# Tuning an antibody against a MazG domain

The target is the putative catalytic core domain-containing protein of the NTP pyrophosphohydrolase MazG type from Robbsia andropogonis.

Target sequence: MDNQKNFLNEDWSHFSKAAIEAAECGNLSNAEPLLRQLHKMALVSSGVGELLAMYQANAVREDAYGERDSGDPMEPPVSRFTMLALMNVAEYACRSMTSDVESLAKWVDRHGVKVQK

Starting antibody Fv, with VH and VL each numbered sequentially: VH: DVQLQESGPSLVKPSQTLSLTCSVTGDTRSIFVLSWIRKFPGNRLEYMGYVTIFGITNYNPSLKSRISITRDTSKNQYYLDLNSVTTEDTATYYCANVDLDYWGQGTLVTVSA VL: DIVLTQSPATLSVTPGNSVSLSCRASQSVSIYLHWYQQKSHESPRLLIKYANTLESGIPSRFSGSGSGTDFTLSINSVETEDFGMYFCQQSTYTTLTFGGGTKLEIK

Modelled complex:
Amino acid sequence: MDNQKNFLNEDWSHFSKAAIEAAECGNLSNAEPLLRQLHKMALVSSGVGELLAMYQANAVREDAYGERDSGDPMEPPVSRFTMLALMNVAEYACRSMTSDVESLAKWVDRHGVKVQK
Amino acid sequence: DVQLQESGPSLVKPSQTLSLTCSVTGDTRSIFVLSWIRKFPGNRLEYMGYVTIFGITNYNPSLKSRISITRDTSKNQYYLDLNSVTTEDTATYYCANVDLDYWGQGTLVTVSA
Amino acid sequence: DIVLTQSPATLSVTPGNSVSLSCRASQSVSIYLHWYQQKSHESPRLLIKYANTLESGIPSRFSGSGSGTDFTLSINSVETEDFGMYFCQQSTYTTLTFGGGTKLEIK
Repeated sequence: MDNQKNFLNEDWSHFSKAAIEAAECGNLSNAEPLLRQLHKMALVSSGVGELLAMYQANAVREDAYGERDSGDPMEPPVSRFTMLALMNVAEYACRSMTSDVESLAKWVDRHGVKVQK
Repeated sequence: DVQLQESGPSLVKPSQTLSLTCSVTGDTRSIFVLSWIRKFPGNRLEYMGYVTIFGITNYNPSLKSRISITRDTSKNQYYLDLNSVTTEDTATYYCANVDLDYWGQGTLVTVSA
Repeated sequence: DIVLTQSPATLSVTPGNSVSLSCRASQSVSIYLHWYQQKSHESPRLLIKYANTLESGIPSRFSGSGSGTDFTLSINSVETEDFGMYFCQQSTYTTLTFGGGTKLEIK
């Protein structure tokens, strides 16, 4: 009986069907910490990518909004205060990921290394 | 939709720590940065600071030695602690998102002997 | 800190008349000036964001104008529900500041 939730949910198309099925059946013990970290890295990378895209688009929108004709409807840019707050989130996510990778490397050294026969 | 609700004691004695909770319900995923604001008697508003979903804080310099904003992600709760209060800290306290377009109902805290 | 100076401090008006509220910044805040309404025993309500963009659900009798240091909130044909406090707020720098407020009251 599988008592653990499958962390390789349907929003994660990066994993093979075999890997997802092994996780659902509890047959993923030796690789689980690595797969959990890869899952987290994909989430963080995608999220930071979206925040950086917003930052770049917002700079263009600031210029366009300042040059708009009077009365033209145009979406205003996000405030600089809010952009700085969101960039702090992105920075921490990246630094946290680096720390987690270092921890995983130590786990691999202790538990994940297998010798070929 | 997201809802914000402040809670905590309405009376605090001078020199003690004022402690408040902001509970977030509804679309809790829309809150990446949570702010605290207070309104003094006489209608002056002061931005106190924020905390991010990762616990990164930014505090108003006037409060920096006395303020702590924290969170518990498992409970969708955010906390304000203000140390060493005086009667000048009597105010209505609000939590809000970073853009200040969603506000809680506010809670009046009176600092009195 | 950027100081926002609102004037007048109190504005008395008969419903049906139009009014303008002023907010002046001590240095340029570009377009990052927002307007809030607060009635007794209620939380602040965002009216105008980014100097002149009307928030969803806010009546069209409210409008904003200005950029840089001088900003105006205008209310055409004031209704009885409009009485209360009005605040400007800037979001250009690492600290947010509010104006001192204008009380709109019935004449």

Nothing here is measured in a laboratory: all structures and effects on binding are model predictions.

## Round 1: VL tyrosine 50 to alanine

What happens when this CDR-L2 residue loses its ring? Predicted affinity is higher, and the mutant becomes the baseline. The starting antibody has no reliable placement on the target, whereas Ala50 nestles against target Tyr65 and Pro76, with a backbone hydrogen bond to Tyr65. A small side chain probably lets the loop approach more closely.

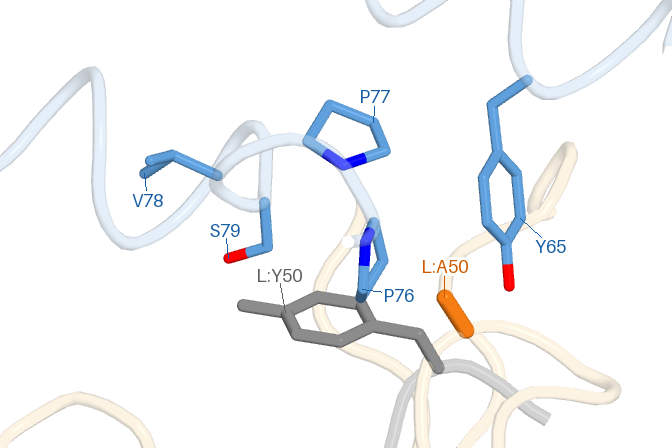
VL tyrosine 50 to alanine near target Tyr65 and Pro76, with the old side chain gray, the new one orange and target residues blue. The close-ups each come from a single predicted structure, whose polar contacts are dashed; only those that persist from model to model count as bonds in the text.

## Round 2: VL threonine 92 to serine

Does a methyl group matter here in CDR-L3? The mutation is predicted to be neutral, so the baseline stays. Threonine rests against target Arg80, while serine hydrogen-bonds to it. VH Ile56 also loses touch with target Asn88, so gain and loss may cancel.

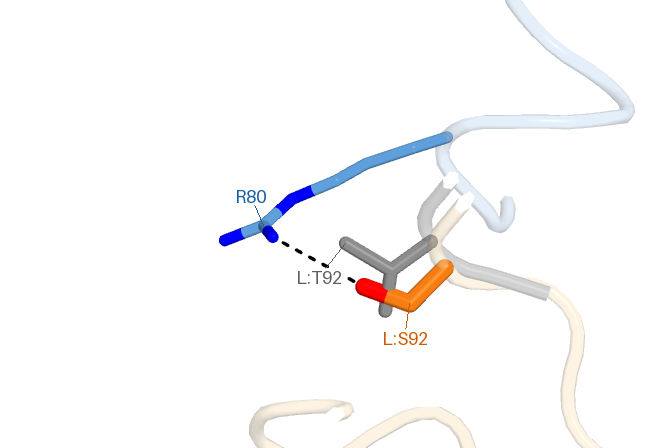
VL threonine 92 to serine beside target Arg80.

## Round 3: VH aspartate 99 to glycine

What does removing this CDR-H3 side chain do? It is predicted to impair binding and is dropped. Aspartate hydrogen-bonds to target Thr82; with glycine, the complex cannot be placed reliably. Losing that bond, perhaps along with some loop rigidity, is a plausible cause.

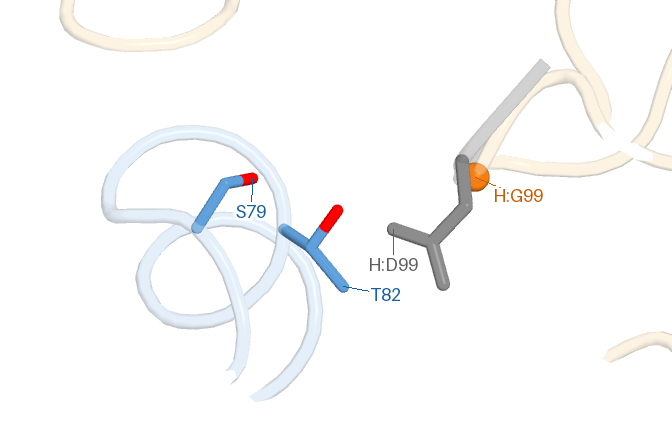
VH aspartate 99 to glycine near target Ser79 and Thr82.

## Round 4: VL tyrosine 32 to glycine

How does CDR-L1 fare without this ring? The mutant scores far below the baseline and is discarded. Tyr32 hydrogen-bonds to target Glu62 and lies against Glu62, Pro77, Ser79 and Arg80. Glycine offers nothing to fill that space, and no dependable binding arrangement remains.

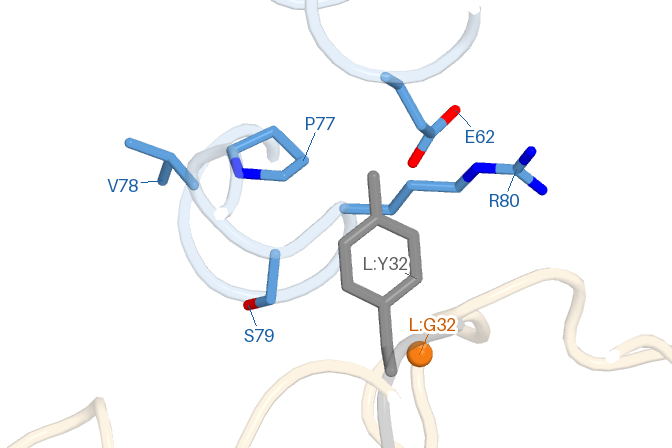
VL tyrosine 32 to glycine among target Glu62, Pro77, Ser79 and Arg80.

## Round 5: VH isoleucine 56 to valine and VL leucine 96 to isoleucine

What comes of reshaping two aliphatic residues? The pair is predicted to improve binding, and both enter the baseline. In CDR-H2, residue 56 keeps target Tyr92 but gives up Asn88. In CDR-L3, residue 96 meets target Phe81 before and after. These contacts do not explain the gain, and neither mutation can be credited alone.

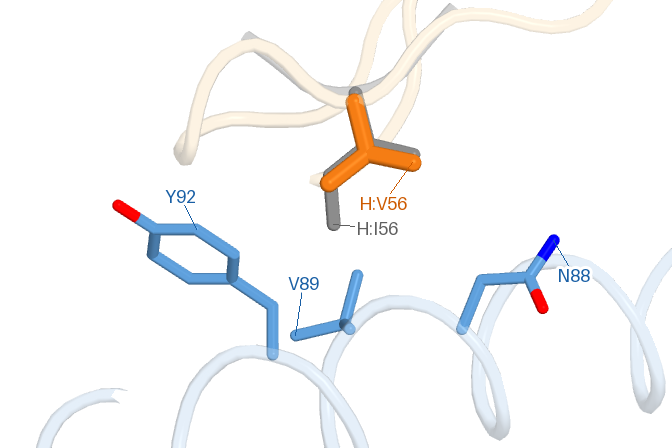
VH isoleucine 56 to valine near target Asn88, Val89 and Tyr92.

## Round 6: VL asparagine 52 to isoleucine

What if this polar CDR-L2 residue turns hydrophobic? Predicted affinity is about the same, and asparagine stays. Its hydrogen bonds to target Tyr65 and Arg68 give way to nonpolar contact with both. VL Thr53 gains hydrogen bonds to those two residues, and VH Asp99 settles against target Thr82, which may compensate.

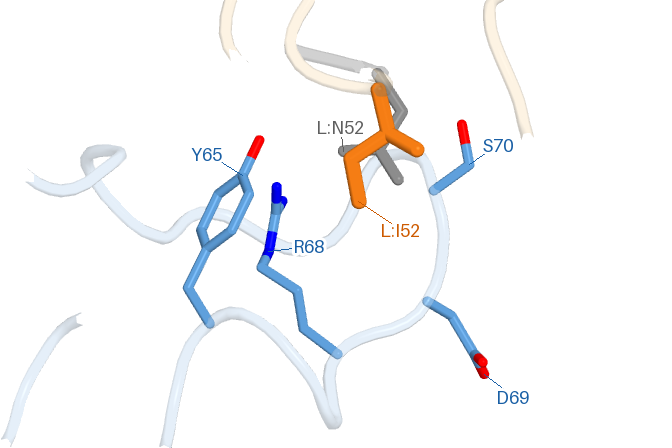
VL asparagine 52 to isoleucine beside target Tyr65 and Arg68.

## Round 7: VL tyrosine 32 to lysine

How does a long, positive side chain compare with the ring? It is predicted to be strongly deleterious, so tyrosine remains. Tyr32 touches target Glu62, Pro77, Ser79 and Arg80, but the lysine mutant finds no convincing placement, even with an acid nearby. Taken with the glycine result, this suggests the site needs the broad aromatic shape.

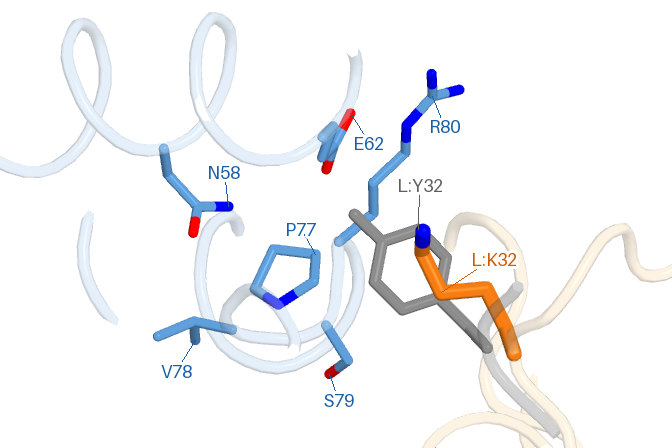
VL tyrosine 32 to lysine among target Glu62, Pro77, Ser79 and Arg80.

## Round 8: VH aspartate 99 to glutamate and VL isoleucine 31 to threonine

What do a longer acid and a more polar CDR-L1 do together? Predicted affinity is lower, and neither is kept. Glutamate preserves the hydrogen bond to target Thr82 and adds close contact with it. Residue 31 retains target Tyr65 but loses Pro77, while VL Ser91 loses its hydrogen bond to target Ser79. Either mutation could be responsible.

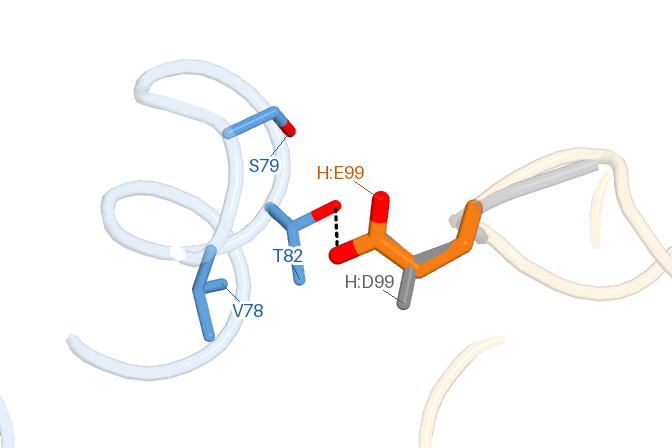
VH aspartate 99 to glutamate near target Ser79 and Thr82.

## Round 9: VL lysine 49 to valine

Does the charge of this framework residue count? The mutant scores level with the baseline and is not adopted. Both side chains touch target Pro76, although VL Ala50 loses that contact in the mutant. The lysine seems to contribute through its hydrocarbon portion, which valine can also supply.

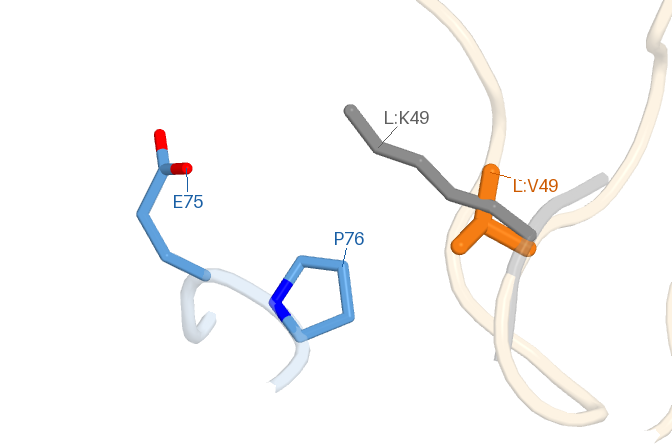
VL lysine 49 to valine near target Glu75 and Pro76.

## Round 10: VH tyrosine 50 to valine and VL threonine 95 to valine

What follows from placing valines in CDR-H2 and CDR-L3? The pair is predicted to impair binding and is set aside. VH Tyr50 covers target Phe81 and Ala85 and hydrogen-bonds to Asn88; valine reaches only Phe81. VH Val33 also loses Ala85, and VL residue 95, which only grazed Phe81, has no stable contact. The missing tyrosine is the likelier cause, though it is not tested alone.

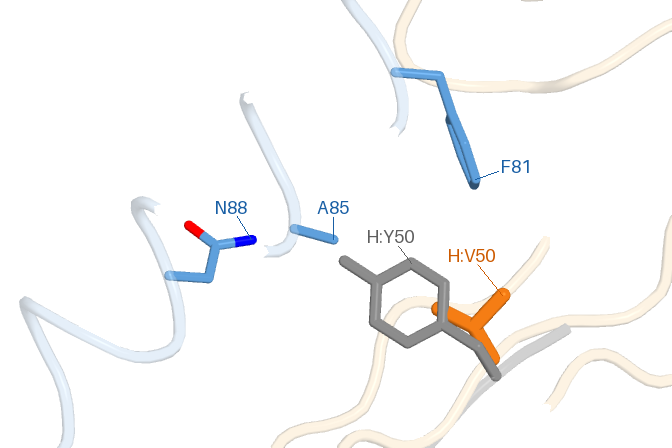
VH tyrosine 50 to valine near target Phe81, Ala85 and Asn88.

## Round 11: VH aspartate 99 to histidine and VL threonine 92 to aspartate

What happens when CDR-H3 loses an acid and CDR-L3 gains one? The design scores below the baseline, so both mutations are dropped. His99 only brushes target Thr82, where aspartate made a hydrogen bond. Asp92 adds a salt bridge to the existing contact with target Arg80, and VL Thr53 and Ser91 gain hydrogen bonds to target Arg68 and Ser79, respectively. However, VH Val98 loses target Phe81 and VL Tyr32 loses Arg80. The losses apparently outweigh the gains.

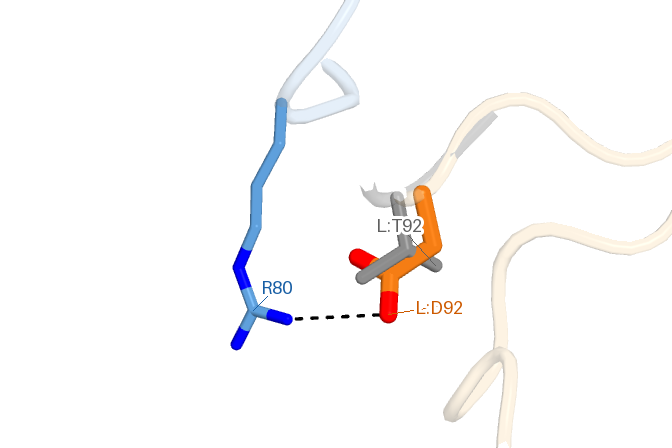
VL threonine 92 to aspartate beside target Arg80.

## Round 12: VL isoleucine 31 to leucine

Does the branching point matter here? The swap is predicted to be neutral, and the baseline is unchanged. Both isomers lie against target Tyr65 and Pro77, so the patch appears to accept either shape.

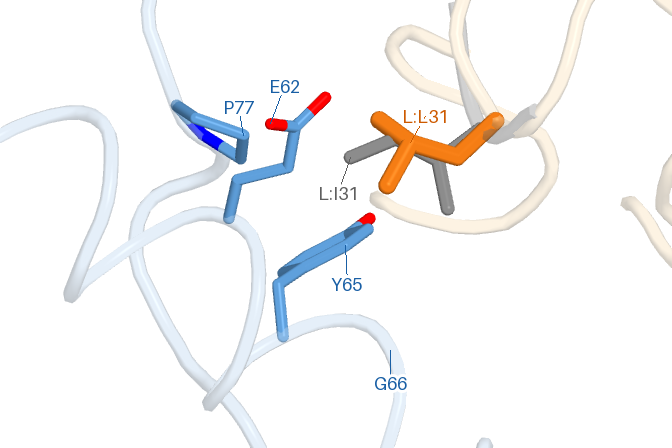
VL isoleucine 31 to leucine near target Tyr65 and Pro77.

## Round 13: VL threonine 53 to serine

What is this CDR-L2 methyl worth? Predicted affinity hardly moves, and threonine stays. Both residues hydrogen-bond to target Tyr65 and touch Pro76, suggesting that the methyl adds little.

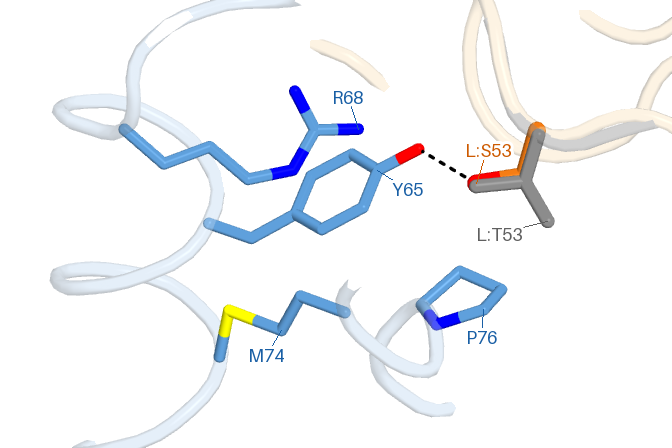
VL threonine 53 to serine near target Tyr65 and Pro76.

## Round 14: VH phenylalanine 54 to leucine and VL isoleucine 31 to valine

What if two hydrophobic residues shrink? Together they are predicted to be beneficial, and both join the baseline. In CDR-H2, residue 54 keeps target Val89 and Tyr92 but loses Ala93. Residue 31 keeps target Tyr65 but loses Pro77, and VH Val33 loses target Ala85. Meanwhile, VL Ser30 gains a hydrogen bond to target Glu62. Less bulk may let the loops sit better, but the two effects cannot be separated.

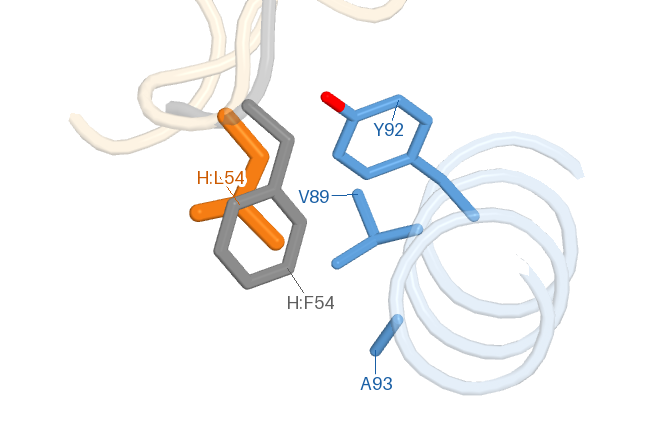
VH phenylalanine 54 to leucine near target Val89, Tyr92 and Ala93.

## Round 15: VH threonine 52 to alanine

How does trimming this CDR-H2 residue play out? The mutant scores above the baseline and replaces it. Threonine presses on target Val89, which alanine only skims. Yet VH Ile53 and Val56 now reach Val89, and VH Leu54 reaches target Ala93. The smaller residue probably lets its neighbors close in on the helix.

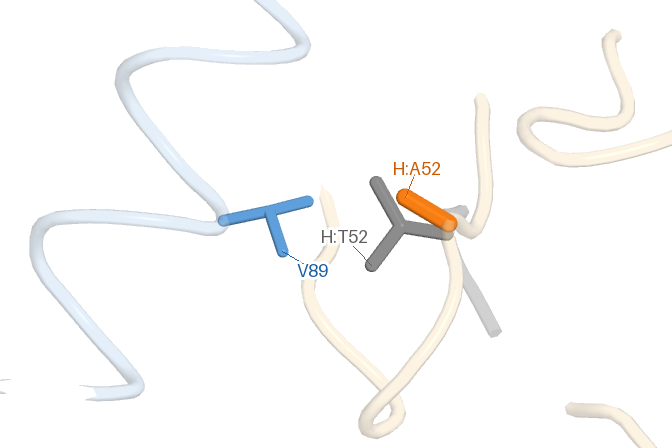
VH threonine 52 to alanine beside target Val89.

## Round 16: VL serine 91 to aspartate

What does an acid do at this CDR-L3 position? It is predicted to be neutral and is not carried forward. Both residues hydrogen-bond to target Ser79 and, backbone to backbone, to Phe81. Aspartate adds a backbone hydrogen bond with Ser79 and closer contact with both. The cost of burying a charge may offset these additions.

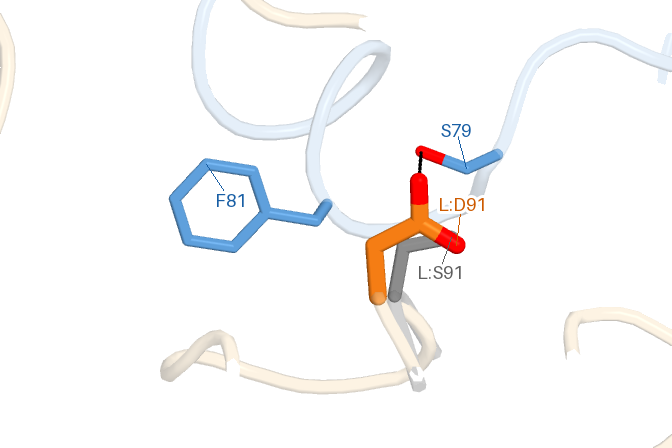
VL serine 91 to aspartate near target Ser79 and Phe81.

## Round 17: VH aspartate 99 to proline

What does a rigid ring do in CDR-H3? Predicted affinity is lower, so aspartate stays. Proline cannot make the side-chain hydrogen bond to target Thr82 and hardly reaches it. It may also distort the loop.

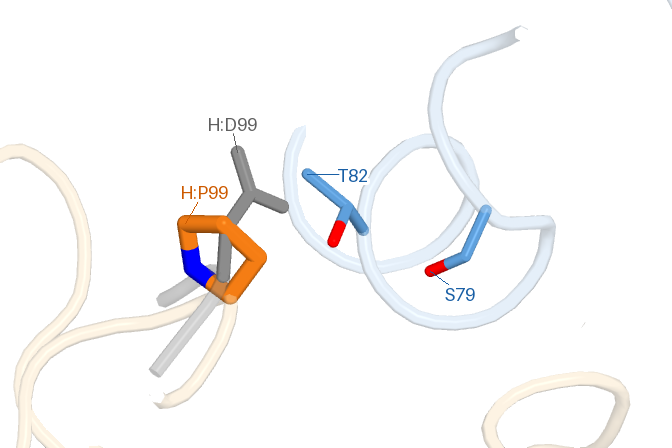
VH aspartate 99 to proline near target Ser79 and Thr82.

## The resulting design

The best design is the baseline from round 15. It carries VH Ala52, Leu54 and Val56, and VL Val31, Ala50 and Ile96. Its predicted affinity is far higher than at the start, though the modelled interface is only moderately confident.

Final sequence: VH: DVQLQESGPSLVKPSQTLSLTCSVTGDTRSIFVLSWIRKFPGNRLEYMGYVAILGVTNYNPSLKSRISITRDTSKNQYYLDLNSVTTEDTATYYCANVDLDYWGQGTLVTVSA VL: DIVLTQSPATLSVTPGNSVSLSCRASQSVSVYLHWYQQKSHESPRLLIKAANTLESGIPSRFSGSGSGTDFTLSINSVETEDFGMYFCQQSTYTTITFGGGTKLEIK

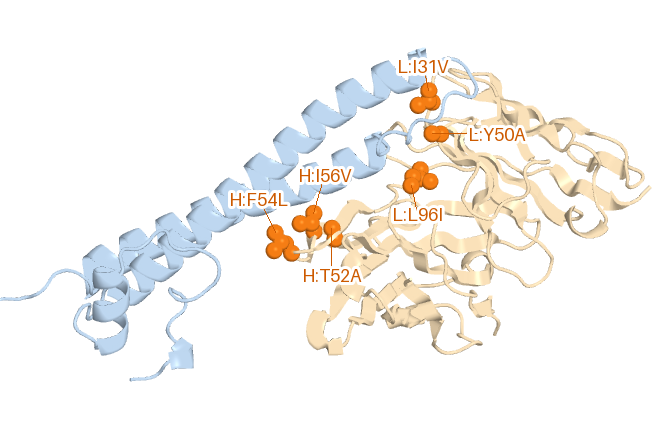
The final complex, with the target pale blue, the antibody pale orange and side chains that differ from the start as orange spheres.

## What this target wants

The predictions favor keeping VL Tyr32 against target Glu62, Pro77, Ser79 and Arg80, and VH Asp99 hydrogen-bonded to target Thr82. Glycine or lysine at the first is very costly, and every design replacing the second scores lower. VH Tyr50, spanning target Phe81, Ala85 and Asn88, also looks worth preserving, though that evidence comes from a double mutant.

Elsewhere, the predictions favor compact side chains: alanine at VL 50 beside target Tyr65 and Pro76, and alanine at VH 52, flanked by aliphatic residues at 53, 54 and 56 along target Val89, Tyr92 and Ala93. Target Phe81 is surrounded by hydrophobic partners, including VH Tyr47, VH Val98 and VL Ile96.

VL positions 31, 49, 52, 53, 91 and 92 each tolerate a substitution with little predicted change. Avoid stripping the anchoring side chains or crowding VL 50 and VH 52, and do not assume that an extra hydrogen bond or salt bridge will raise predicted affinity.